User: The target is the proteic killer suppression protein of Pseudoxanthomonas winnipegensis: MHITFADAQVRDLCEKSRAAKRHLGDDAAAILHSRLSDLSVAEGIEELPFVISMSGPEKGTIALQDGWLIECTFSSGEPGKPVKGVKIDRIRLHE
The starting binder is a nanobody: QVQLVESGGGLVQPGRSLRLSCAASGYTSSINLMAWYRQAPGKQRELVASILRNGSAEYADSVKGRFTISRDNGKNTVYLQMNSLKPEDTAVYYCNVNNSWYWGQGTQVTVSS

Co-folded model of the target and the binder:
């Protein structure tokens, strides 16, 4: 699916390893980029090898490590339907 | 039509065990990710454990070492073995497949002395 970003800070964390490591730490940054790689090749939520906690038809959260979360919006949350895109809204601490 | 049917809940004393099962039916394609969630009164639904078709499993910290997730791919069924149950495990337990928005009715687990 196509990945978009809510703002430039989110984009930098997702696209720049040094920025992600500085902000999130090495472990959470590695998981962040692994999750983004899986999202980029998947055509639907059913293909993802990790849990997404859905809070509505399109909104979800993806756990990283050390309390960090990805908040995102999918173009569709329905099983078996193609998902064209996901917007990375925010990367934040759970607490 | 896709259906999820959870079973195996009950009332048990602390330190006892329960085994939950969930049968998924109506799927035309394979199920890769299966998971157990729970929801206590007044709380949000939380992930307990998940398992991939290849058997790779992940657990919430609160249940590691006590709970075991397993699956039977031939039956599209997921199980949760819950050992050393505590009062804080009291909740309705739901299964989920492939990160679906749709949920079954769940099965009640009550741990009380």
How does it sit?

Reply: All structures and binding effects here are predictions from modelled interfaces, not measurements. Numbering runs sequentially along each chain, without an antibody scheme.

The nanobody covers a short helical stretch of the target and the loop after it. In CDR3, Asn99 hydrogen-bonds to the backbone of target Phe50 and Ile52 and packs against Ile45, Val51 and Ile52, while Asn98 rests on target Glu46. Leu33 in CDR1 meets target Phe50 and Val51, framework Leu47 also meets Val51, and Leu52 in CDR2 lies on target Pro49.

User: What does the replacement Ser29Tyr in the binder's CDR1 do?

Reply: Predicted binding is reduced. Ser29 has no steady contact with the target, and with tyrosine the model finds no reliable pose. The large ring may be hard to accommodate.

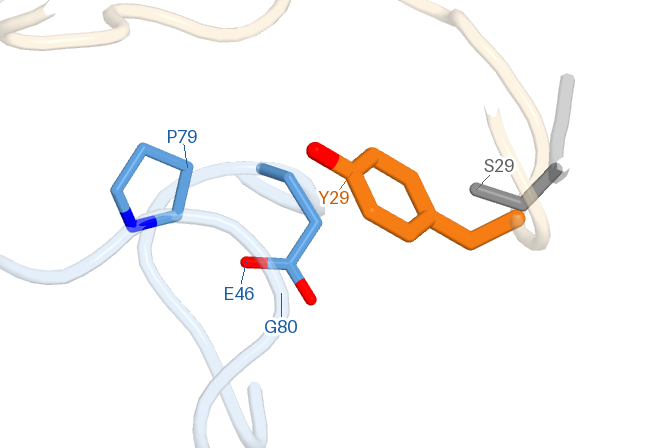
Ser29Tyr near target Glu46, Pro79 and Gly80, with the old side chain gray, the new one orange and target residues blue. Dashes in these pictures mark polar contacts in a single prediction; the discussion ignores those that don't recur across predictions.

User: And Tyr102Phe, in CDR3?

Reply: Predicted binding is essentially unchanged. Tyr102 only grazes target Pro79, whereas phenylalanine packs against it, to no evident benefit. Tyrosine stays.

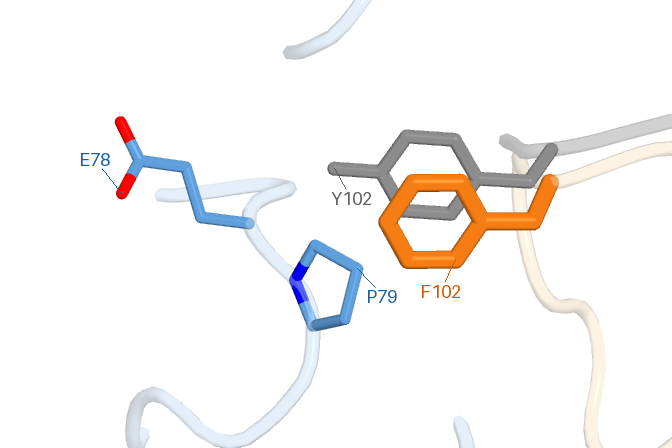
Tyr102Phe beside target Glu78 and Pro79.

User: What about Tyr102Glu?

Reply: Computed binding holds about level. Glutamate gives up the faint touch on target Pro79 and finds no lasting partner, suggesting that this position contributes little in the present pose. It is not kept.

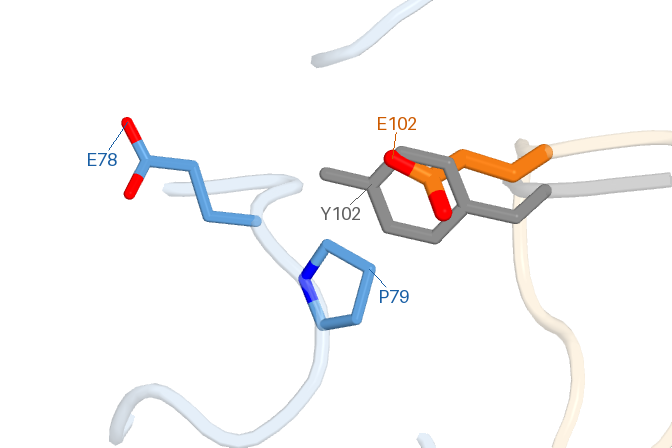
Tyr102Glu with target Glu78 and Pro79.

User: How does Ser29Gln fare?

Reply: There is no real predicted change. The longer, flexible polar side chain just reaches target Glu46, where serine has no steady contact. The starting sequence remains the best design so far.

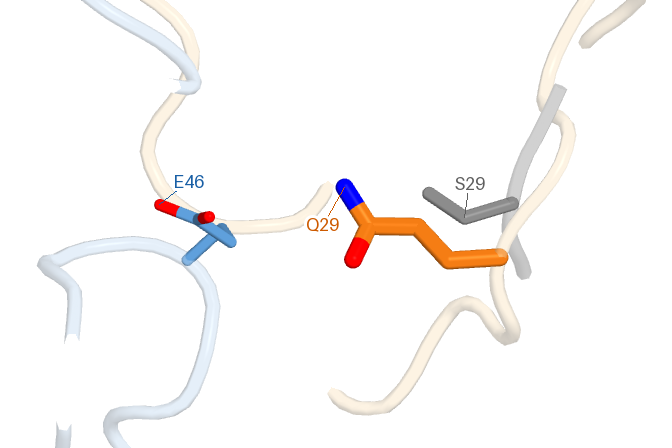
Ser29Gln next to target Glu46.

User: What happens with Leu52Trp in CDR2?

Reply: That is expected to be a weaker binder. Leucine packs on target Pro49, but the tryptophan variant cannot be placed with confidence. Its double ring is perhaps too bulky there.

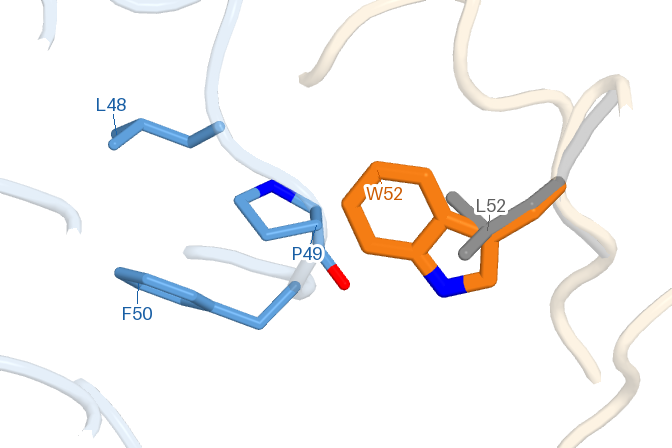
Leu52Trp laid onto the earlier pose, by target Leu48, Pro49 and Phe50.

User: And Ser100Ile in CDR3?

Reply: Predicted binding is improved, and this becomes the best design so far. Serine barely reaches target Pro79, while isoleucine packs on target Ser53 and Met54, plausibly because its branched hydrocarbon offers more nonpolar surface.

The pose also shifts. Binder Val2 gains target Pro79, and binder Tyr27 gains Glu46 and Gly80. Binder Leu47, Asn98 and Asn99 lose their packing on target Val51, Glu46 and Ile45, respectively. The gain may reflect this whole rearrangement.

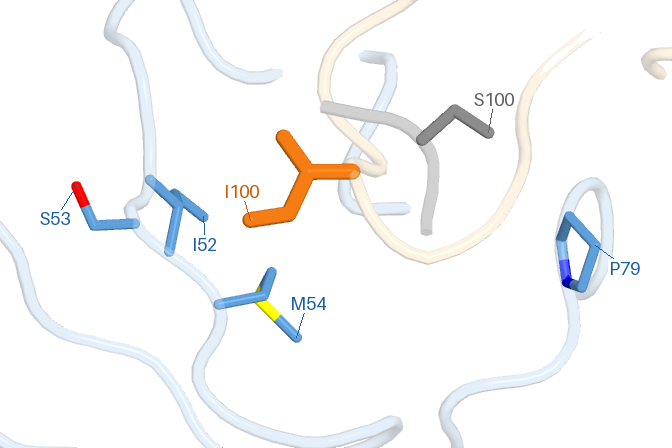
Ser100Ile among target Ile52, Ser53, Met54 and Pro79.

User: With Ile100 in place, what does Ser29Gly do?

Reply: Computed binding goes down. Ser29 now lies against target Glu47, and glycine yields no dependable pose. Removing the side chain may cost that contact and loosen CDR1.

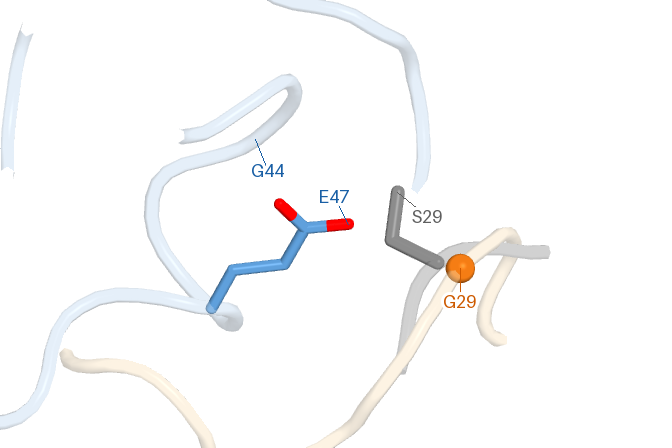
Ser29Gly laid onto the earlier pose, near target Gly44 and Glu47.

User: What about Asn98Val in CDR3?

Reply: It is a predicted loss. In the shifted pose, Asn98 hydrogen-bonds to the backbone of target Phe50 and Ile52. Valine's side chain cannot do that, and packs on target Ile45, Glu46 and Ile52 instead, while binder Ile100 loses target Met54. The branched side chain may hold the loop less favorably.

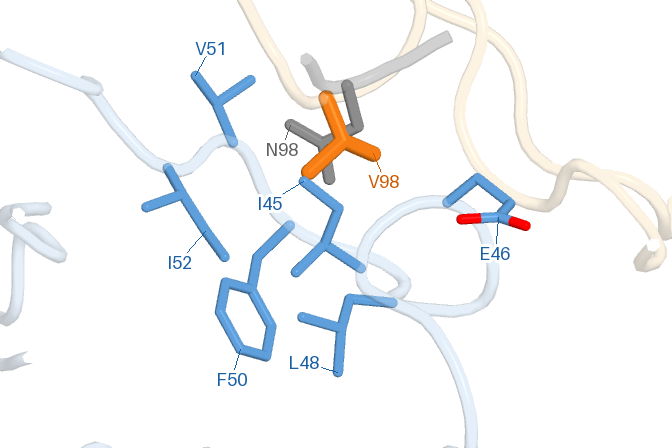
Asn98Val with target Ile45, Glu46, Phe50 and Ile52.

User: And Asn98Asp?

Reply: This variant is less likely to bind, by the model. Asparagine's backbone hydrogen bonds give way to an uncertain pose. Aspartate has a similar shape but no side-chain donor, and its negative charge may be unwelcome near backbone carbonyls and target Glu46.

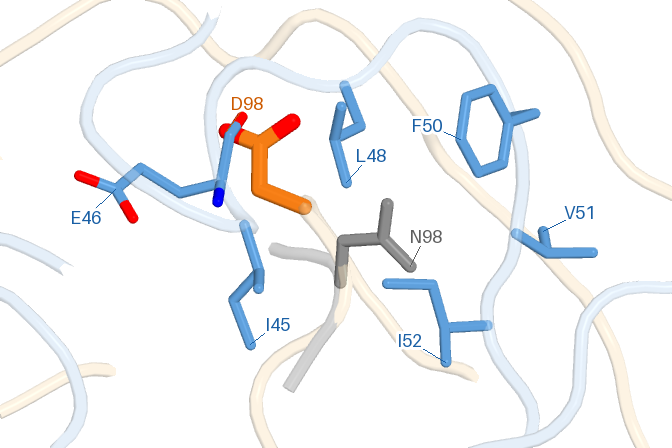
Asn98Asp with target Glu46, Phe50 and Ile52.

User: How about Asn98Gly?

Reply: Computed binding goes up, so Gly98 joins Ile100 in the best design so far. Glycine gives up asparagine's hydrogen bonds and only brushes target Ile45 and Ile52, so direct contacts do not explain the gain. Having no side chain may let CDR3 settle in a way that asparagine, valine and aspartate hinder.

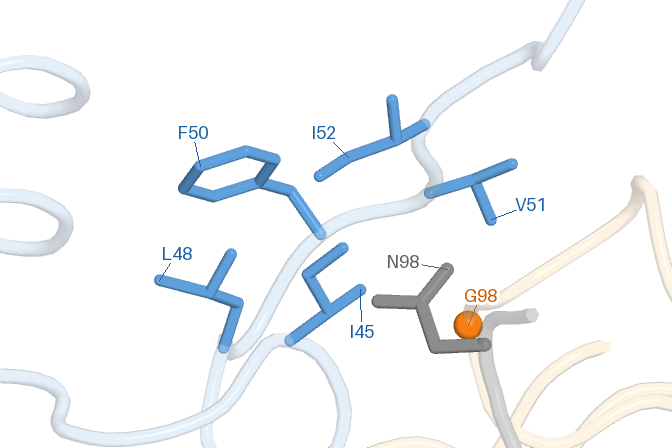
Asn98Gly near target Ile45, Phe50 and Ile52.

User: What does Ile100Phe do?

Reply: Predicted binding is reduced. Isoleucine packs on target Ile52, Ser53 and Met54. Phenylalanine packs on Val51 and Ser53, and both it and binder Gly98 form backbone-to-backbone hydrogen bonds with target Ile52. Despite those bonds, the flat ring seems a poorer fit than isoleucine, perhaps because it misses Met54.

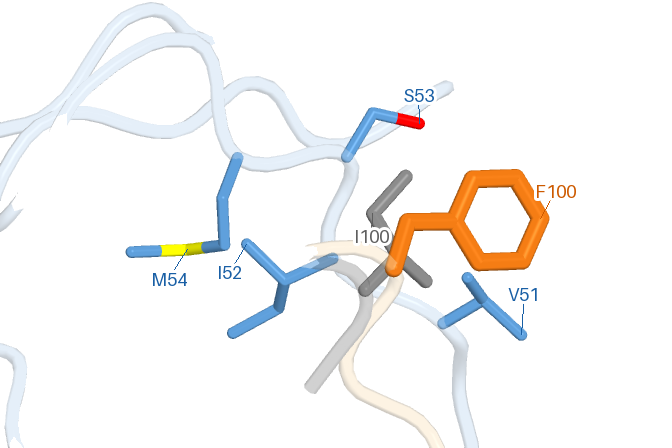
Ile100Phe along target Val51, Ile52, Ser53 and Met54.

User: And Ser30Tyr in CDR1?

Reply: It brings a large predicted gain and is carried into the best design so far. Serine skims target Glu46 and Glu47, whereas tyrosine packs on Glu47, possibly laying its ring along the glutamate's hydrocarbon stem. Binder Tyr27 also gains target Pro79, while binder Leu33 leaves target Phe50.

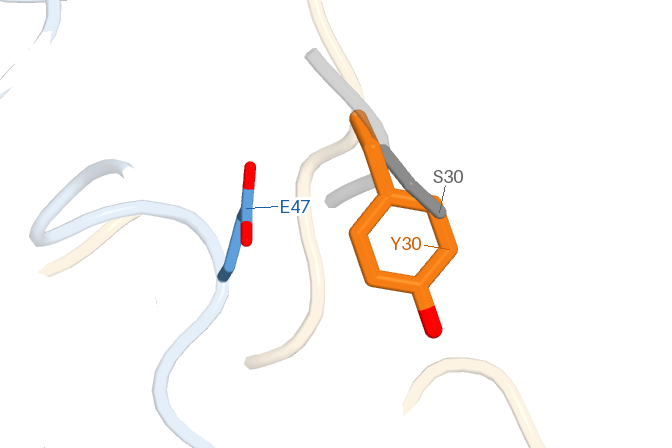
Ser30Tyr against target Glu47.

User: What follows from Leu33Tyr, also in CDR1?

Reply: Computed binding goes down sharply. Leucine makes a hydrophobic contact with target Val51, and with tyrosine no convincing pose emerges. The longer, rigid side chain probably crowds this spot.

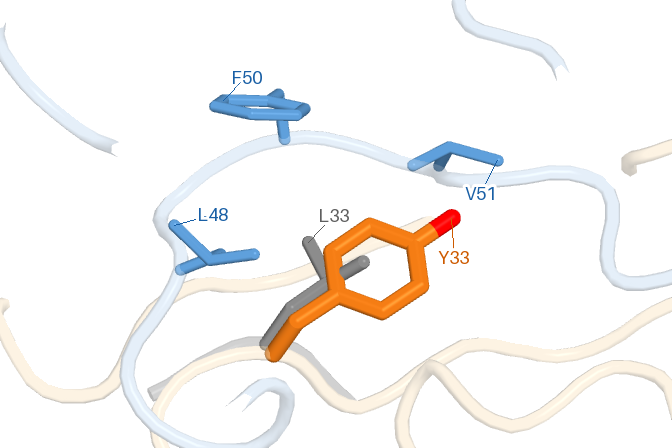
Leu33Tyr laid onto the earlier pose, by target Leu48, Phe50 and Val51.

User: What does Tyr102Phe do in this background?

Reply: This time it is expected to be a much weaker binder. Both rings pack on target Pro79, so the differences lie elsewhere. Binder Tyr27 loses Pro79, and binder Asn99 loses its packing on target Val51 and its hydrogen bond to Ile52. Binder Ile31 and Leu33 pick up target Glu46 and Phe50, respectively.

The hydroxyl may help support this particular arrangement, though the contacts do not show how. A replacement that is neutral in one design can be costly in another.

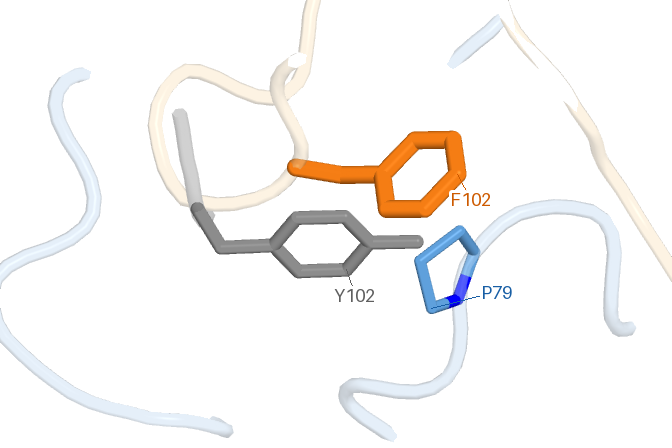
Tyr102Phe at target Pro79.

User: And its CDR3 neighbor, with Trp101Met?

Reply: Predicted binding is greatly reduced. Tryptophan spans target Met54, Gly56 and Pro57, and methionine no longer reaches Pro57. Binder Val2 and Tyr27 also lose target Pro79, and binder Asn32 loses Pro49. A broad ring seems to brace the interface better than a slim, flexible chain.

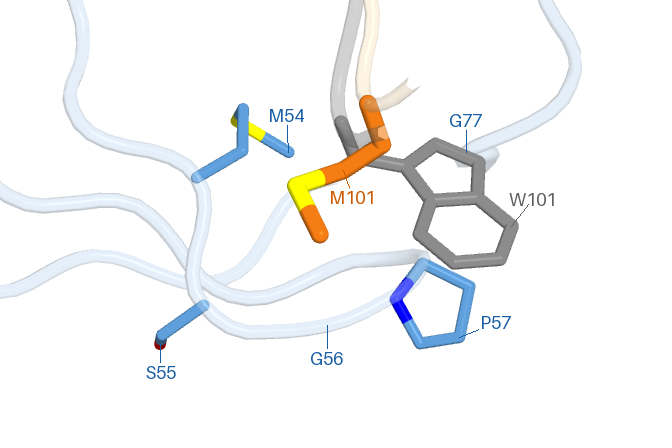
Trp101Met over target Met54, Gly56 and Pro57.

User: What about Asn99Met?

Reply: The model makes this far less likely to bind. Asn99 hydrogen-bonds to the backbone of target Phe50 and Ile52 while packing on Val51 and Ile52, and the methionine variant has no trustworthy pose. Exposed backbone probably needs a polar partner here, even amid hydrophobic side chains.

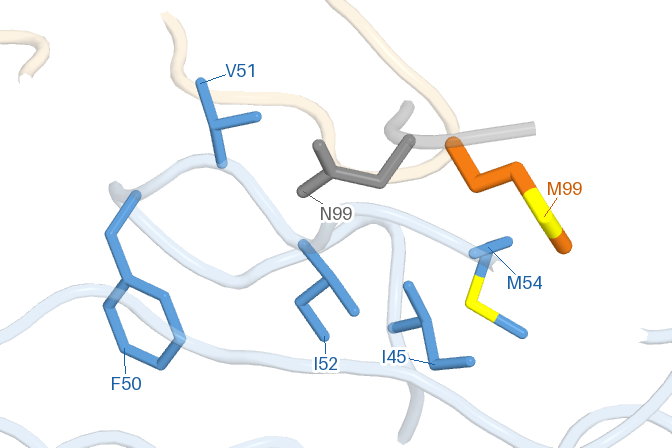
Asn99Met with target Phe50, Val51 and Ile52.

User: What does the reversal Gly98Asn do?

Reply: It is a large predicted loss. Glycine lightly touches target Ile45 and Glu46. Asparagine packs on Ile45 and Val51 and again hydrogen-bonds to the backbone of Phe50 and Ile52, and binder Leu33 regains Phe50. However, binder Asn99 loses its bond to Phe50, and binder Tyr27 loses target Pro79. The neighboring asparagines may compete for the same backbone, which could be part of glycine's advantage.

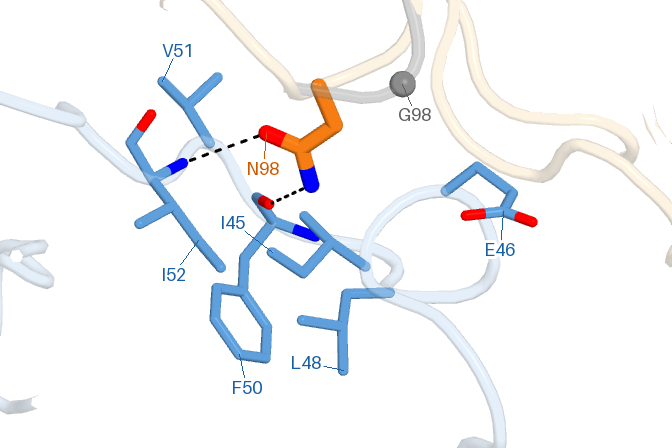
Gly98Asn with target Ile45, Phe50, Val51 and Ile52.

User: And Asn32Leu in CDR1?

Reply: Computed binding drops steeply. Asn32 forms a backbone-to-backbone hydrogen bond with target Glu46, bonds to the backbone of Glu47, and packs on Glu47, Leu48 and Pro49. With leucine, the model cannot settle on a pose. The sizes are similar, so the missing polar amide is the likely cause.

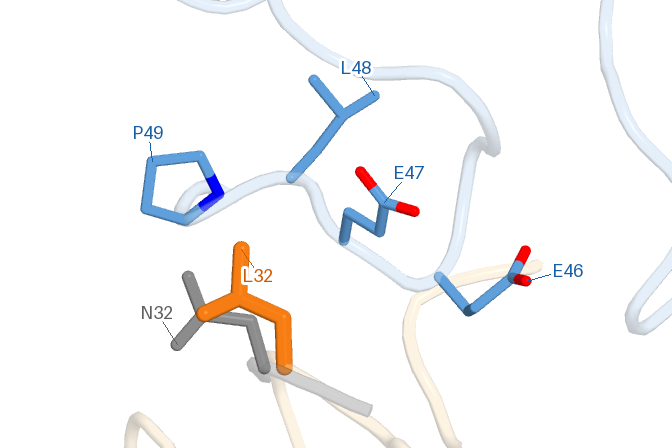
Asn32Leu laid onto the earlier pose, by target Glu46, Glu47, Leu48 and Pro49.

User: How does Ser29Tyr fare in the present design?

Reply: Predicted binding is much reduced. Ser29 now hydrogen-bonds to target Glu46. Tyrosine also does, and packs on Glu43, Gly44, Glu46, Glu47 and Gly80, but the pose shifts.

Binder Leu33 gains target Pro49, Gly98 gains a backbone bond with target Ile52, and Ile100 gains Val51. Meanwhile, binder Tyr27 loses target Pro79, and Asn99 loses its bond to Phe50 and its packing on Val51. The ring appears to make local contacts at the expense of the overall fit.

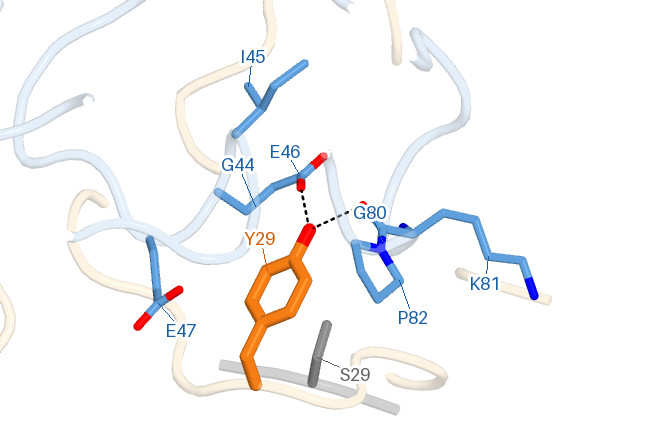
Ser29Tyr among target Gly44, Glu46, Glu47 and Gly80.

User: Which design comes out best overall?

Reply: The one carrying Ser30Tyr, Asn98Gly and Ser100Ile. It has a confidently modelled interface and is expected to be a much stronger binder than the start: QVQLVESGGGLVQPGRSLRLSCAASGYTSYINLMAWYRQAPGKQRELVASILRNGSAEYADSVKGRFTISRDNGKNTVYLQMNSLKPEDTAVYYCNVGNIWYWGQGTQVTVSS

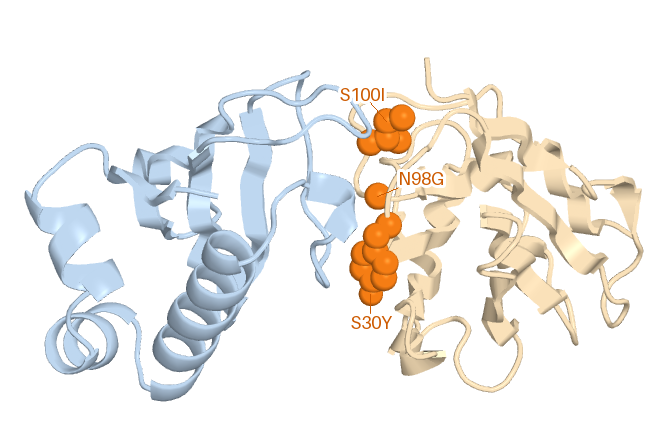
The final complex, with the target pale blue, the binder pale orange and side chains that differ from the start as orange spheres.

User: So what does this target want from a binder?

Reply: The predictions favor small polar side chains facing its exposed backbone: binder Asn32 at the Glu46 and Glu47 helical stretch, and Asn99 at Phe50 and Ile52, with glycine at 98 apparently leaving room. Ser29 supplies a compact hydrogen-bonding partner for target Glu46.

Around these, they favor well-sized packing groups. Binder Tyr30 lies on target Glu47, Leu33 on Val51, Leu52 on Pro49, and Trp101 across Met54, Gly56 and Pro57. Target Pro79 gathers binder Val2, Tyr27, Tyr102 and, in the final pose, Ile100. Val2 and Tyr27 are never replaced, so their importance is only inferred.

The predictions argue against hydrophobic substitutes for Asn32 or Asn99, bulky rings at 29, 33, 52 or 100, and glycine at 29. They also disfavor asparagine, valine or aspartate at 98, methionine at 101 and, in the final design, removing the hydroxyl of Tyr102. Added contacts are a poor bargain when they disturb those that hold the pose.